# Fitting a nanobody to a ClpX-type ZB domain

A binder meeting a mixed surface must cover greasy side chains closely while leaving the neighbouring polar groups with water or a hydrogen-bond partner. This was the problem posed by a ClpX-type ZB domain-containing protein from Bacillaceae, where aromatic and aliphatic residues lay beside polar and charged ones. All structures and binding effects described here were computed, not measured.

Target sequence, possibly one domain of the protein: MSNISNKYPSEKSKIEKVKRFFMDFKTFSKGRKDITNCELCNREFQENDQTNLAFVKEDSNKLICEECAARVISEGVAETNW

Starting nanobody, 113 residues: DVQLVESGGGLVQPGGSLRLSCAASESISDVFFMAWYRQGPGEQRELVAVIISDDVADYADSVKGRFTISRDNAKNMVYLLMSNLRPEDTAVYYCNRDGEGPWGQGTQVTVSS

Predicted complex (target, then binder):
Amino acid sequence: MSNISNKYPSEKSKIEKVKRFFMDFKTFSKGRKDITNCELCNREFQENDQTNLAFVKEDSNKLICEECAARVISEGVAETNW
Amino acid sequence: DVQLVESGGGLVQPGGSLRLSCAASESISDVFFMAWYRQGPGEQRELVAVIISDDVADYADSVKGRFTISRDNAKNMVYLLMSNLRPEDTAVYYCNRDGEGPWGQGTQVTVSS
Repeated sequence: MSNISNKYPSEKSKIEKVKRFFMDFKTFSKGRKDITNCELCNREFQENDQTNLAFVKEDSNKLICEECAARVISEGVAETNW
Repeated sequence: DVQLVESGGGLVQPGGSLRLSCAASESISDVFFMAWYRQGPGEQRELVAVIISDDVADYADSVKGRFTISRDNAKNMVYLLMSNLRPEDTAVYYCNRDGEGPWGQGTQVTVSS
């Protein structure tokens, strides 16, 4: 599967769009116990943090913090209304 | 490829209720989210409701308190119960998994007196 990284490193890191304000972390964590950190910068979420979604081409969506969402949008990634 | 088939739309008076259904051709147990989107005349497609693991849900502000998303993983079904419908809820409603295509044909909801 690491060979797939020659197919996927740019695809796994290719964020197509971001949805800001997905759920607060308290709400999200009721449904998913396995994601507790921002999946871009690895910062641990706090209960009242707003979470955001990164839609990644040919990979699972990533839960990201406000700082990462703002950064990737500023780098040119489109923001989606939903 | 997964197929999603929406149904349950129709013509309803303001204040009325409808339940939309979405049948998935593959398991929905392990997806990041299932969601309902809508697209009204001349409008962009917008997310109205999302559901994740353990039936945790969230909603667009415009439908909070009026719409309820739910699912039945054993039947691979997602539902949208719409109450107190308003003319601005008129749209084609689409079910979706994980925000990815392809999109189905949707089901038309028309709220008119």

Numbering runs sequentially along each chain and follows no antibody scheme. In the starting model, the binder's CDR1 loop placed Phe32 against target Phe28, Leu53 and Asn61, and Phe33 against target Leu53 and Phe55. CDR2 covered target Phe22, Met23 and the stretch from Thr27 to Arg32. Framework residues Tyr37 and Leu47 met target Trp82, and CDR3 reached target Asn61.

Mutations always refer to the binder. Each candidate was made from, and compared with, the baseline, meaning the best design so far.

## 1. Asp54Gln

The prediction for Asp54Gln was that binding went down. In CDR2, Asp54 had only grazed target Lys30 and Gly31. Glutamine removed a negative charge and lengthened the side chain, and the candidate could not be placed reliably on the target. Losing an attraction to the lysine may have mattered, but such faint contacts explained little. The starting design remained the baseline.

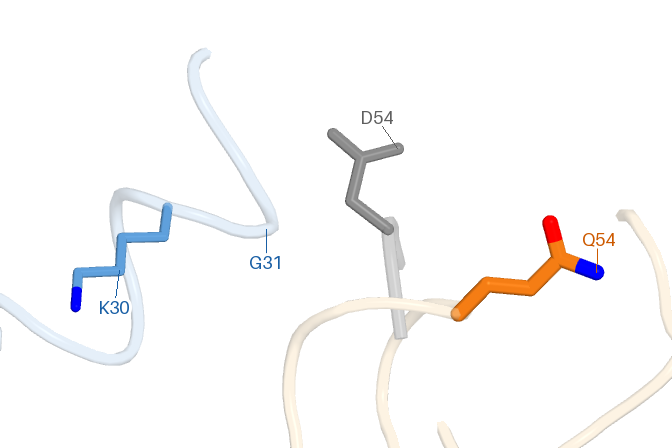
Asp54Gln laid onto the earlier pose near target Lys30 and Gly31, with the old side chain gray, the new one orange and target residues blue. In every panel, a dashed line is a polar contact in that particular model; the text goes by what most predictions agree on, which may be fewer bonds.

## 2. Ile52Thr + Asp54Gln + Val56Ile

For Ile52Thr + Asp54Gln + Val56Ile, the computed binding outlook was positive. All three lay in CDR2. The smaller Thr52 kept isoleucine's contacts with target Phe22 and Met23 but gave up Phe28. Gln54 now rested on target Met23 and Thr27, while Ile56 only brushed those residues, where valine had pressed against them and Lys30.

Elsewhere, binder Phe32 gained target Phe22, the backbone of binder Asp30 hydrogen-bonded to target Arg32, and binder Asp58 bonded to target Trp82. Binder Ser53 lost its hold on target Gly31. These scattered changes suggested that the interface had resettled. Since Asp54Gln had been unfavorable alone, its effect probably depended on its neighbours, though no single mutation could be credited. All three entered the baseline.

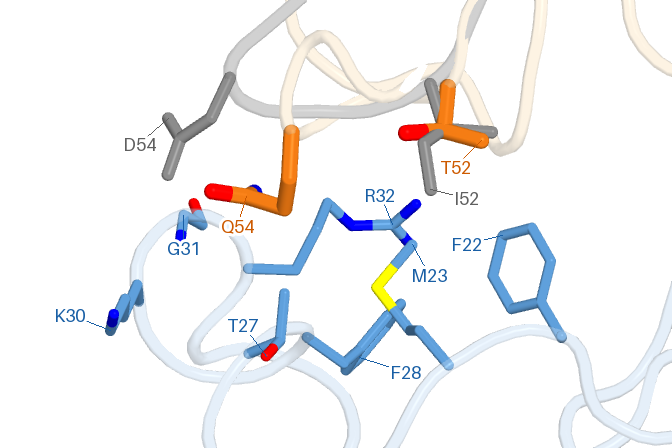
Ile52Thr and Asp54Gln, with the old binder laid onto the new pose, beside target Phe22, Met23, Thr27 and Phe28.

## 3. Phe33Leu

The modelled complex suggested that Phe33Leu greatly loosened binding. In the baseline, this CDR1 ring lay against target Leu53, Phe55 and Trp82. Leucine was still hydrophobic, but smaller and without a flat face, and no dependable pose emerged. The patch apparently needed the breadth of a ring to engage its aromatic residues, so Phe33 was kept.

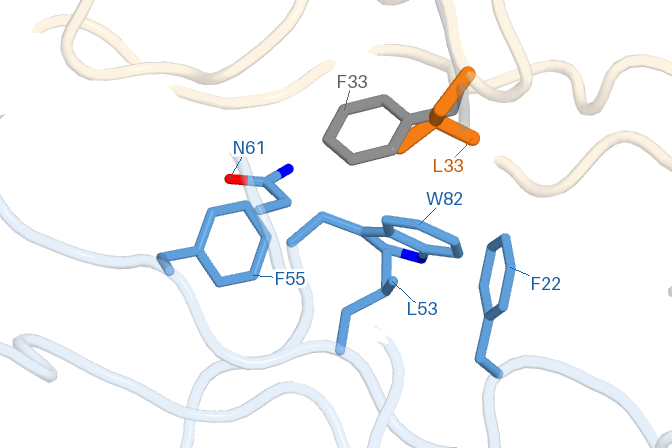
Phe33Leu laid onto the earlier pose, near target Leu53, Phe55 and Trp82.

## 4. Phe32Pro

According to the model, Phe32Pro moved binding sharply downward. Binder Phe32 had nestled among target Phe22, Phe28, Ile35, Leu53, Asn61 and Leu63, a largely hydrophobic pocket spanning helix, strand and loop. Proline has little reach and constrains the backbone, so it could have both emptied the pocket and distorted CDR1. The candidate had no convincing placement and was dropped.

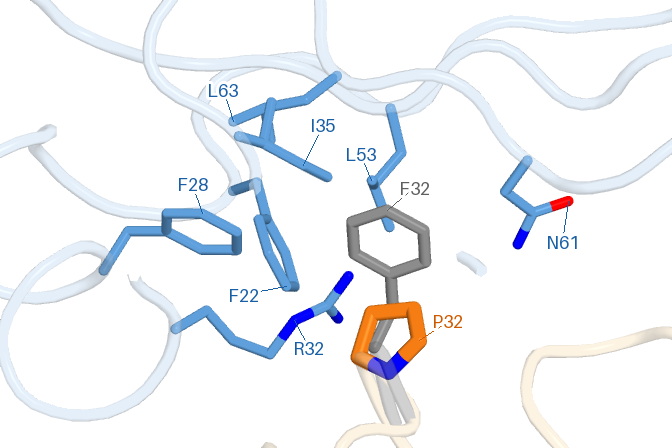
Phe32Pro laid onto the earlier pose, among target Phe22, Phe28, Ile35, Leu53 and Leu63.

## 5. Gln54Asp + Asp98Leu + Glu100Tyr

With Gln54Asp + Asp98Leu + Glu100Tyr, predicted affinity was much lower than the baseline's. Binder Gln54 had lain on target Met23 and Thr27. In CDR3, the backbone of Asp98 had hydrogen-bonded to target Asn61, and Glu100 had bonded to that residue's backbone. The mutations put a charge beside the methionine and replaced both CDR3 acids with bulkier, uncharged groups. Either change could have been costly, but without a trustworthy pose they could not be separated. None was retained.

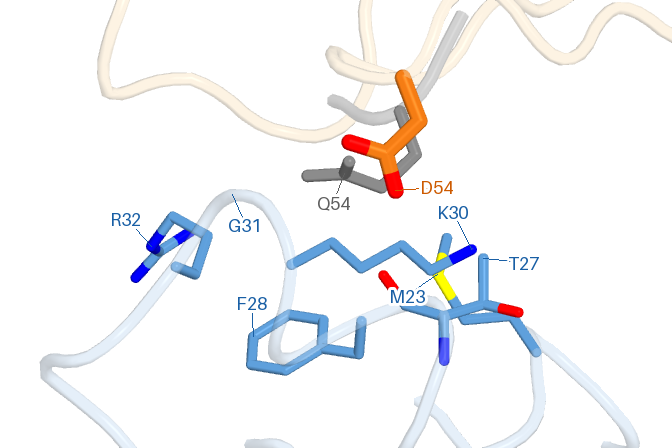
Gln54Asp laid onto the earlier pose, beside target Met23, Thr27 and Phe28.

## 6. Gln54Phe + Asp98Leu

Gln54Phe + Asp98Leu underperformed the baseline by a wide margin in predicted binding. A rigid ring replaced the flexible glutamine against target Met23 and Thr27, and leucine again replaced the acid near target Asn61. The model found no secure arrangement. Asp98Leu was shared with the previous candidate, which cast suspicion on a greasy residue at that polar spot, but it was never tested alone. The baseline stood.

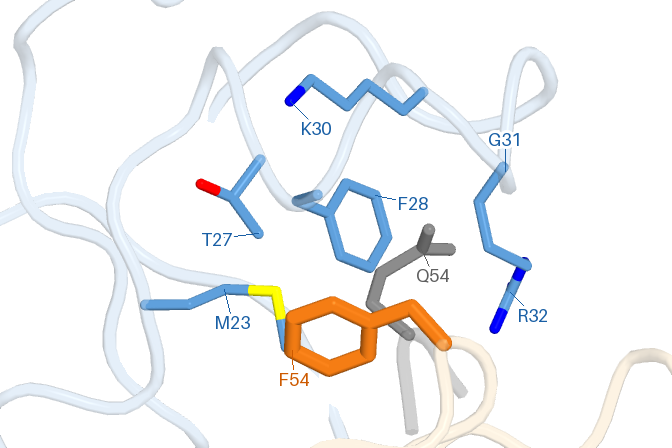
Gln54Phe laid onto the earlier pose, beside target Met23, Thr27 and Phe28.

## 7. Phe32Ile

For Phe32Ile, the prediction was that binding fell steeply. Isoleucine preserved hydrophobic character without proline's backbone restriction, yet it too left the pose unresolved. Being shorter and branched near the backbone, it probably could not span the pocket from target Phe22 and Phe28 to Leu53 and Leu63. Size and shape seemed to matter as well as greasiness, and binder Phe32 stayed.

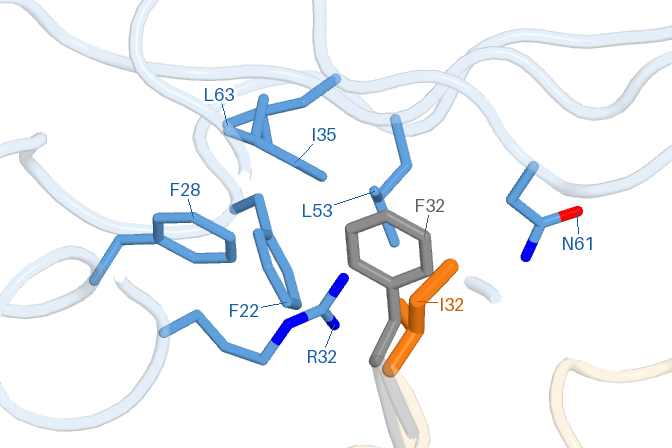
Phe32Ile laid onto the earlier pose, among target Phe22, Phe28, Leu53 and Leu63.

## 8. Asp30Asn + Val31Ile + Phe32Met

The computed outlook for Asp30Asn + Val31Ile + Phe32Met was strongly negative. In CDR1, Asp30 had bonded through its backbone to target Arg32, Val31 had skimmed the same arginine, and Phe32 had filled the hydrophobic pocket. Asparagine could in principle keep a backbone bond, though it removed a charge near the arginine. Flexible methionine in place of the ring was a plausible cause, but the grouped mutations and uncertain pose left this unproven. The candidate was set aside.

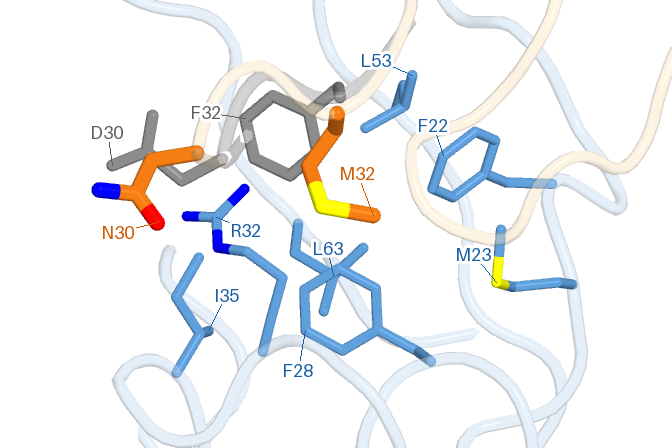
Phe32Met and Asp30Asn laid onto the earlier pose, near target Phe22, Phe28, Arg32 and Leu53.

## 9. Asp98Glu

The modelled complex indicated that Asp98Glu tightened binding. Aspartate had bonded to target Asn61 through the binder's backbone, whereas glutamate did so with its side chain. Binder Glu100 also switched from the backbone of Asn61 to its side chain, and binder Asp30 settled against target Arg32. The extra methylene probably let the carboxylate reach the asparagine's amide while preserving the loop's charge. Glu98 joined the baseline.

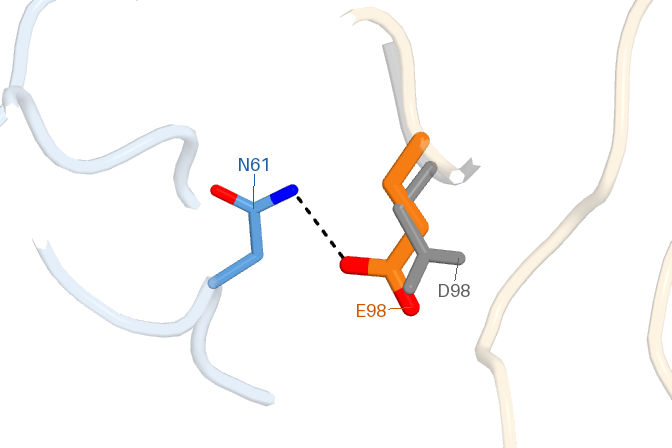
Asp98Glu beside target Asn61.

## 10. Phe32Met + Glu98Phe

In the model, Phe32Met + Glu98Phe sent binding far downward. Methionine took the ring out of the pocket, where binder Phe32 now also contacted target Lys62. Phenylalanine at position 98 could not reproduce glutamate's side-chain hydrogen bond to target Asn61. With a hydrophobic and a polar interaction disturbed together, no reliable pose was found and the cost could not be apportioned. Neither mutation was kept.

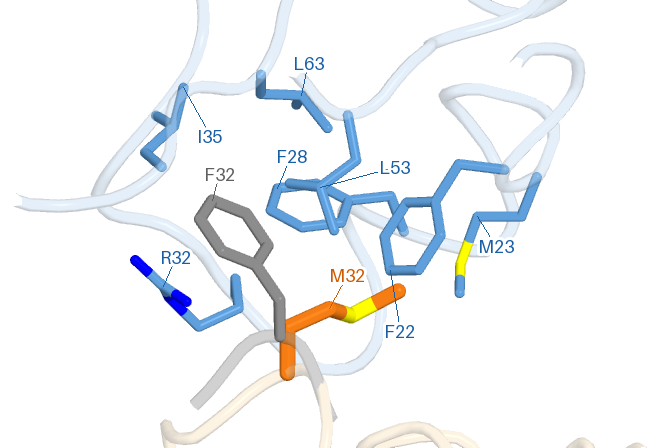
Phe32Met laid onto the earlier pose, among target Phe22, Phe28, Ile35 and Leu63.

## 11. Ser29Leu + Ser53Leu

Ser29Leu + Ser53Leu raised the predicted affinity relative to the baseline. In CDR1, Ser29 had made no steady contact, and Leu29 lightly touched target Arg32. In CDR2, Ser53 had only grazed that arginine, and the binder's new Leu53 lay firmly against it. Binder Gln54 gained target Phe28, while binder Asp30 lost its packing against the arginine but kept its backbone bond.

Arginine carries its charge on a hydrocarbon stalk, which a leucine can cover. The contacts pointed to position 53 as the larger contributor, although neither mutation was tested alone. Both were carried forward.

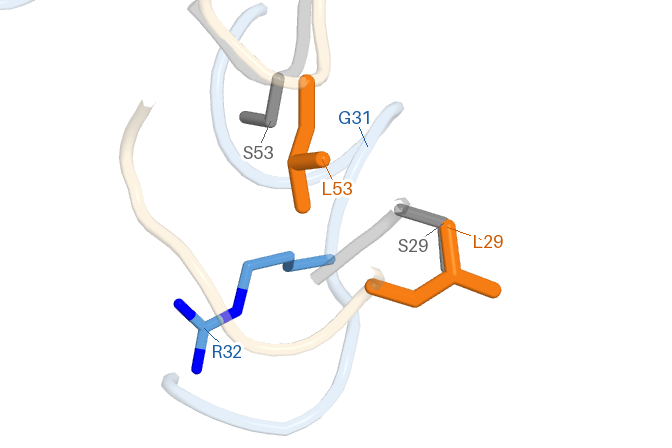
Ser53Leu and Ser29Leu near target Gly31 and Arg32.

## 12. Asp30Trp + Phe32Trp + Val50Ala

Asp30Trp + Phe32Trp + Val50Ala fell far short of the baseline in computed binding. One tryptophan replaced the small acid beside target Arg32, and another replaced the pocket's phenylalanine. In CDR2, alanine shortened a valine that had rested on target Trp82. Crowding in CDR1 and a gap beside Trp82 were both possible, but no well-defined pose was available to distinguish them. The baseline was unchanged.

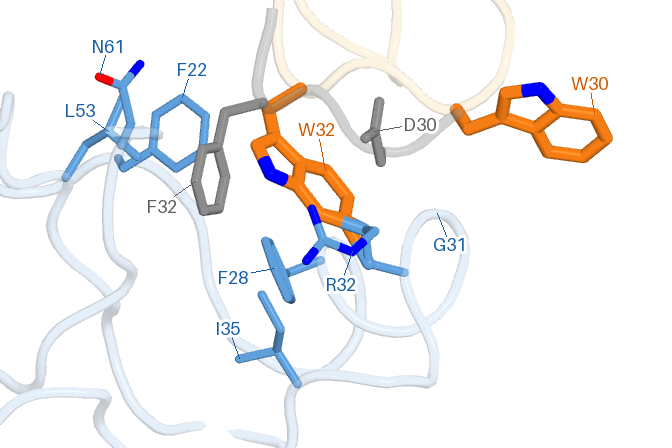
Phe32Trp and Asp30Trp near target Phe22, Phe28, Arg32 and Leu53.

## 13. Asp30Asn + Phe33Ser + Glu100His

The prediction for Asp30Asn + Phe33Ser + Glu100His was a large drop in binding. The candidate lost an acid beside target Arg32, the ring against target Leu53, Phe55 and Trp82, and a carboxylate bonded to target Asn61. It could not be positioned with confidence and was discarded. Because even leucine had been a poor substitute for binder Phe33, the small, polar serine might have sufficed to explain the result.

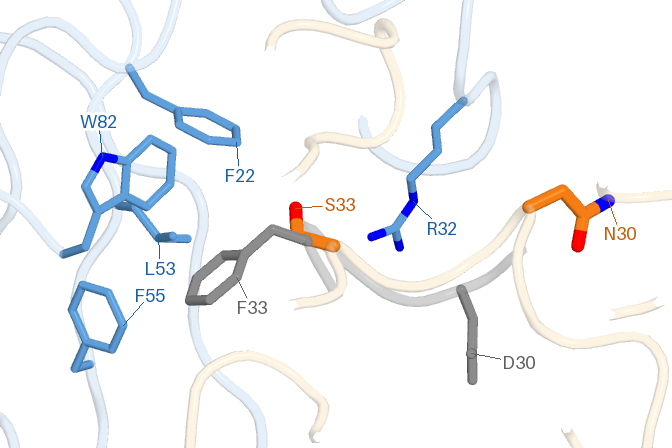
Phe33Ser and Asp30Asn laid onto the earlier pose, near target Arg32, Leu53, Phe55 and Trp82.

## 14. Leu29Tyr

The computed binding outlook for Leu29Tyr was about neutral. Binder Leu29 had brushed target Arg32, and tyrosine brushed target Gly31 instead. Neither side chain engaged the target closely, which suggested a position at the rim with room for different shapes. Leu29 was retained.

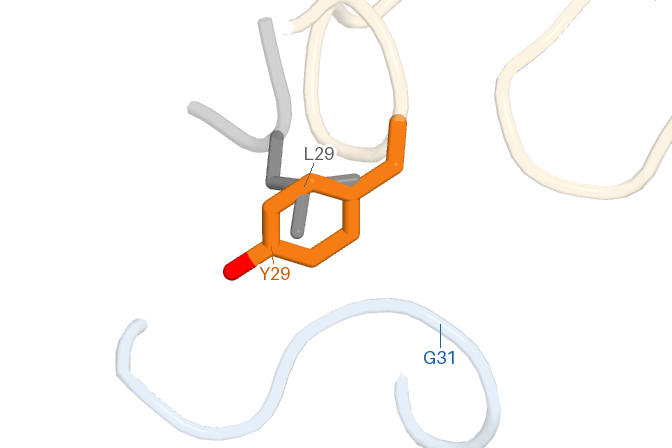
Leu29Tyr near target Gly31.

## 15. Ile56Leu

The modelled complex suggested that Ile56Leu left binding essentially unchanged. By this stage, binder Ile56 rested on target Met23, and leucine did the same. The two side chains differ in branching but not in size, and the flexible methionine could probably accommodate either. Ile56 stayed in the baseline.

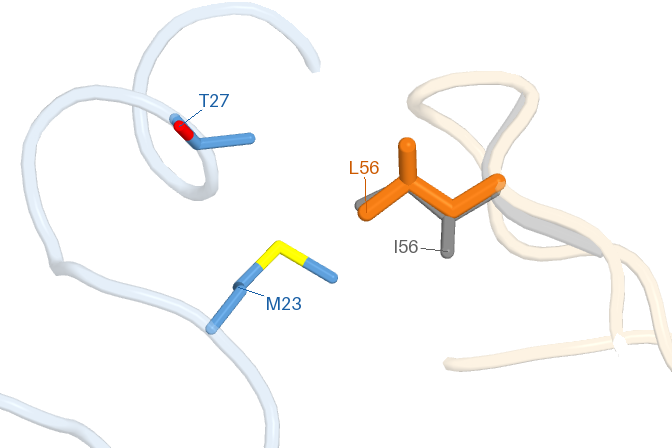
Ile56Leu beside target Met23 and Thr27.

## 16. Asp30Arg + Phe32Trp + Asp58Phe

According to the model, Asp30Arg + Phe32Trp + Asp58Phe moved binding steeply downward. Arginine brought a positive charge near target Arg32, and tryptophan again enlarged the pocket residue. In CDR2, phenylalanine replaced an aspartate that had both lain against target Trp82 and hydrogen-bonded to it. Repulsion, crowding or the missing bond might each have contributed, but no credible pose showed which. The candidate was not adopted.

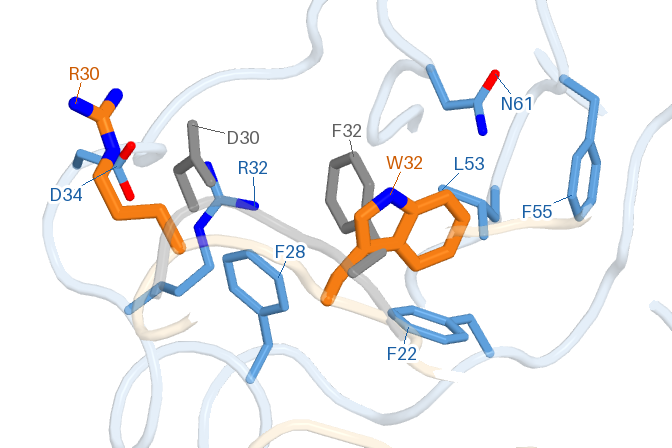
Phe32Trp and Asp30Arg laid onto the earlier pose, near target Phe22, Phe28, Arg32 and Leu53.

## The resulting design

The best design was candidate 11, which carried Ser29Leu + Ile52Thr + Ser53Leu + Asp54Gln + Val56Ile + Asp98Glu. Its predicted binding was far better than that of the starting nanobody, and its interface was modelled with confidence.

Final sequence: DVQLVESGGGLVQPGGSLRLSCAASESILDVFFMAWYRQGPGEQRELVAVITLQDIADYADSVKGRFTISRDNAKNMVYLLMSNLRPEDTAVYYCNREGEGPWGQGTQVTVSS

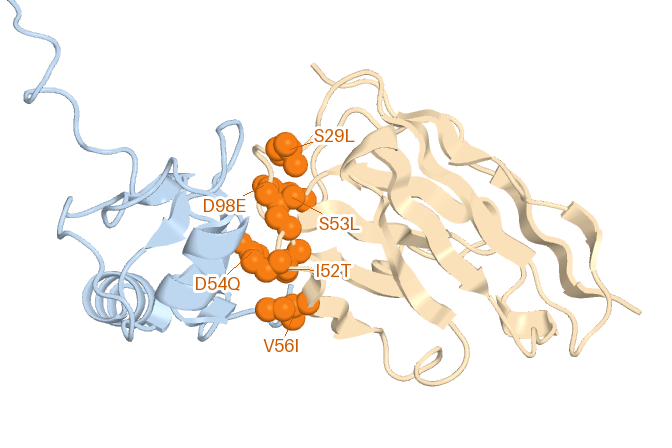
The final complex, with the target pale blue, the binder pale orange and side chains that differ from the start as orange spheres.

## What the predictions favored at this site

The predictions favored two adjacent phenylalanines in CDR1. Binder Phe32 filled the pocket lined by target Phe22, Phe28, Ile35, Leu53 and Leu63, while binder Phe33 covered target Leu53, Phe55 and Trp82. Single replacements with smaller side chains were very costly in the model. Methionine and tryptophan at position 32 appeared only alongside other mutations, always with poor results.

Around this core, the model preferred glutamates at binder positions 98 and 100 to bond with target Asn61. Target Arg32 was met by binder Leu53 and by backbone bonds from binder Asp30 and Val31, and target Trp82 by binder Leu47, Val50 and Asp58. Binder Thr52, Gln54 and Ile56 worked as a set around target Met23, with Gln54 also bonding to the backbone of target Phe28. Position 29 accepted leucine or tyrosine, and position 56 isoleucine or leucine.

The changes to avoid, on these predictions, were shrinking either CDR1 ring and introducing Gln54 without its accompanying CDR2 mutations. Replacing the acids at binder positions 30, 58, 98 and 100 with nonacidic residues also looked risky, though that evidence came only from combined mutations.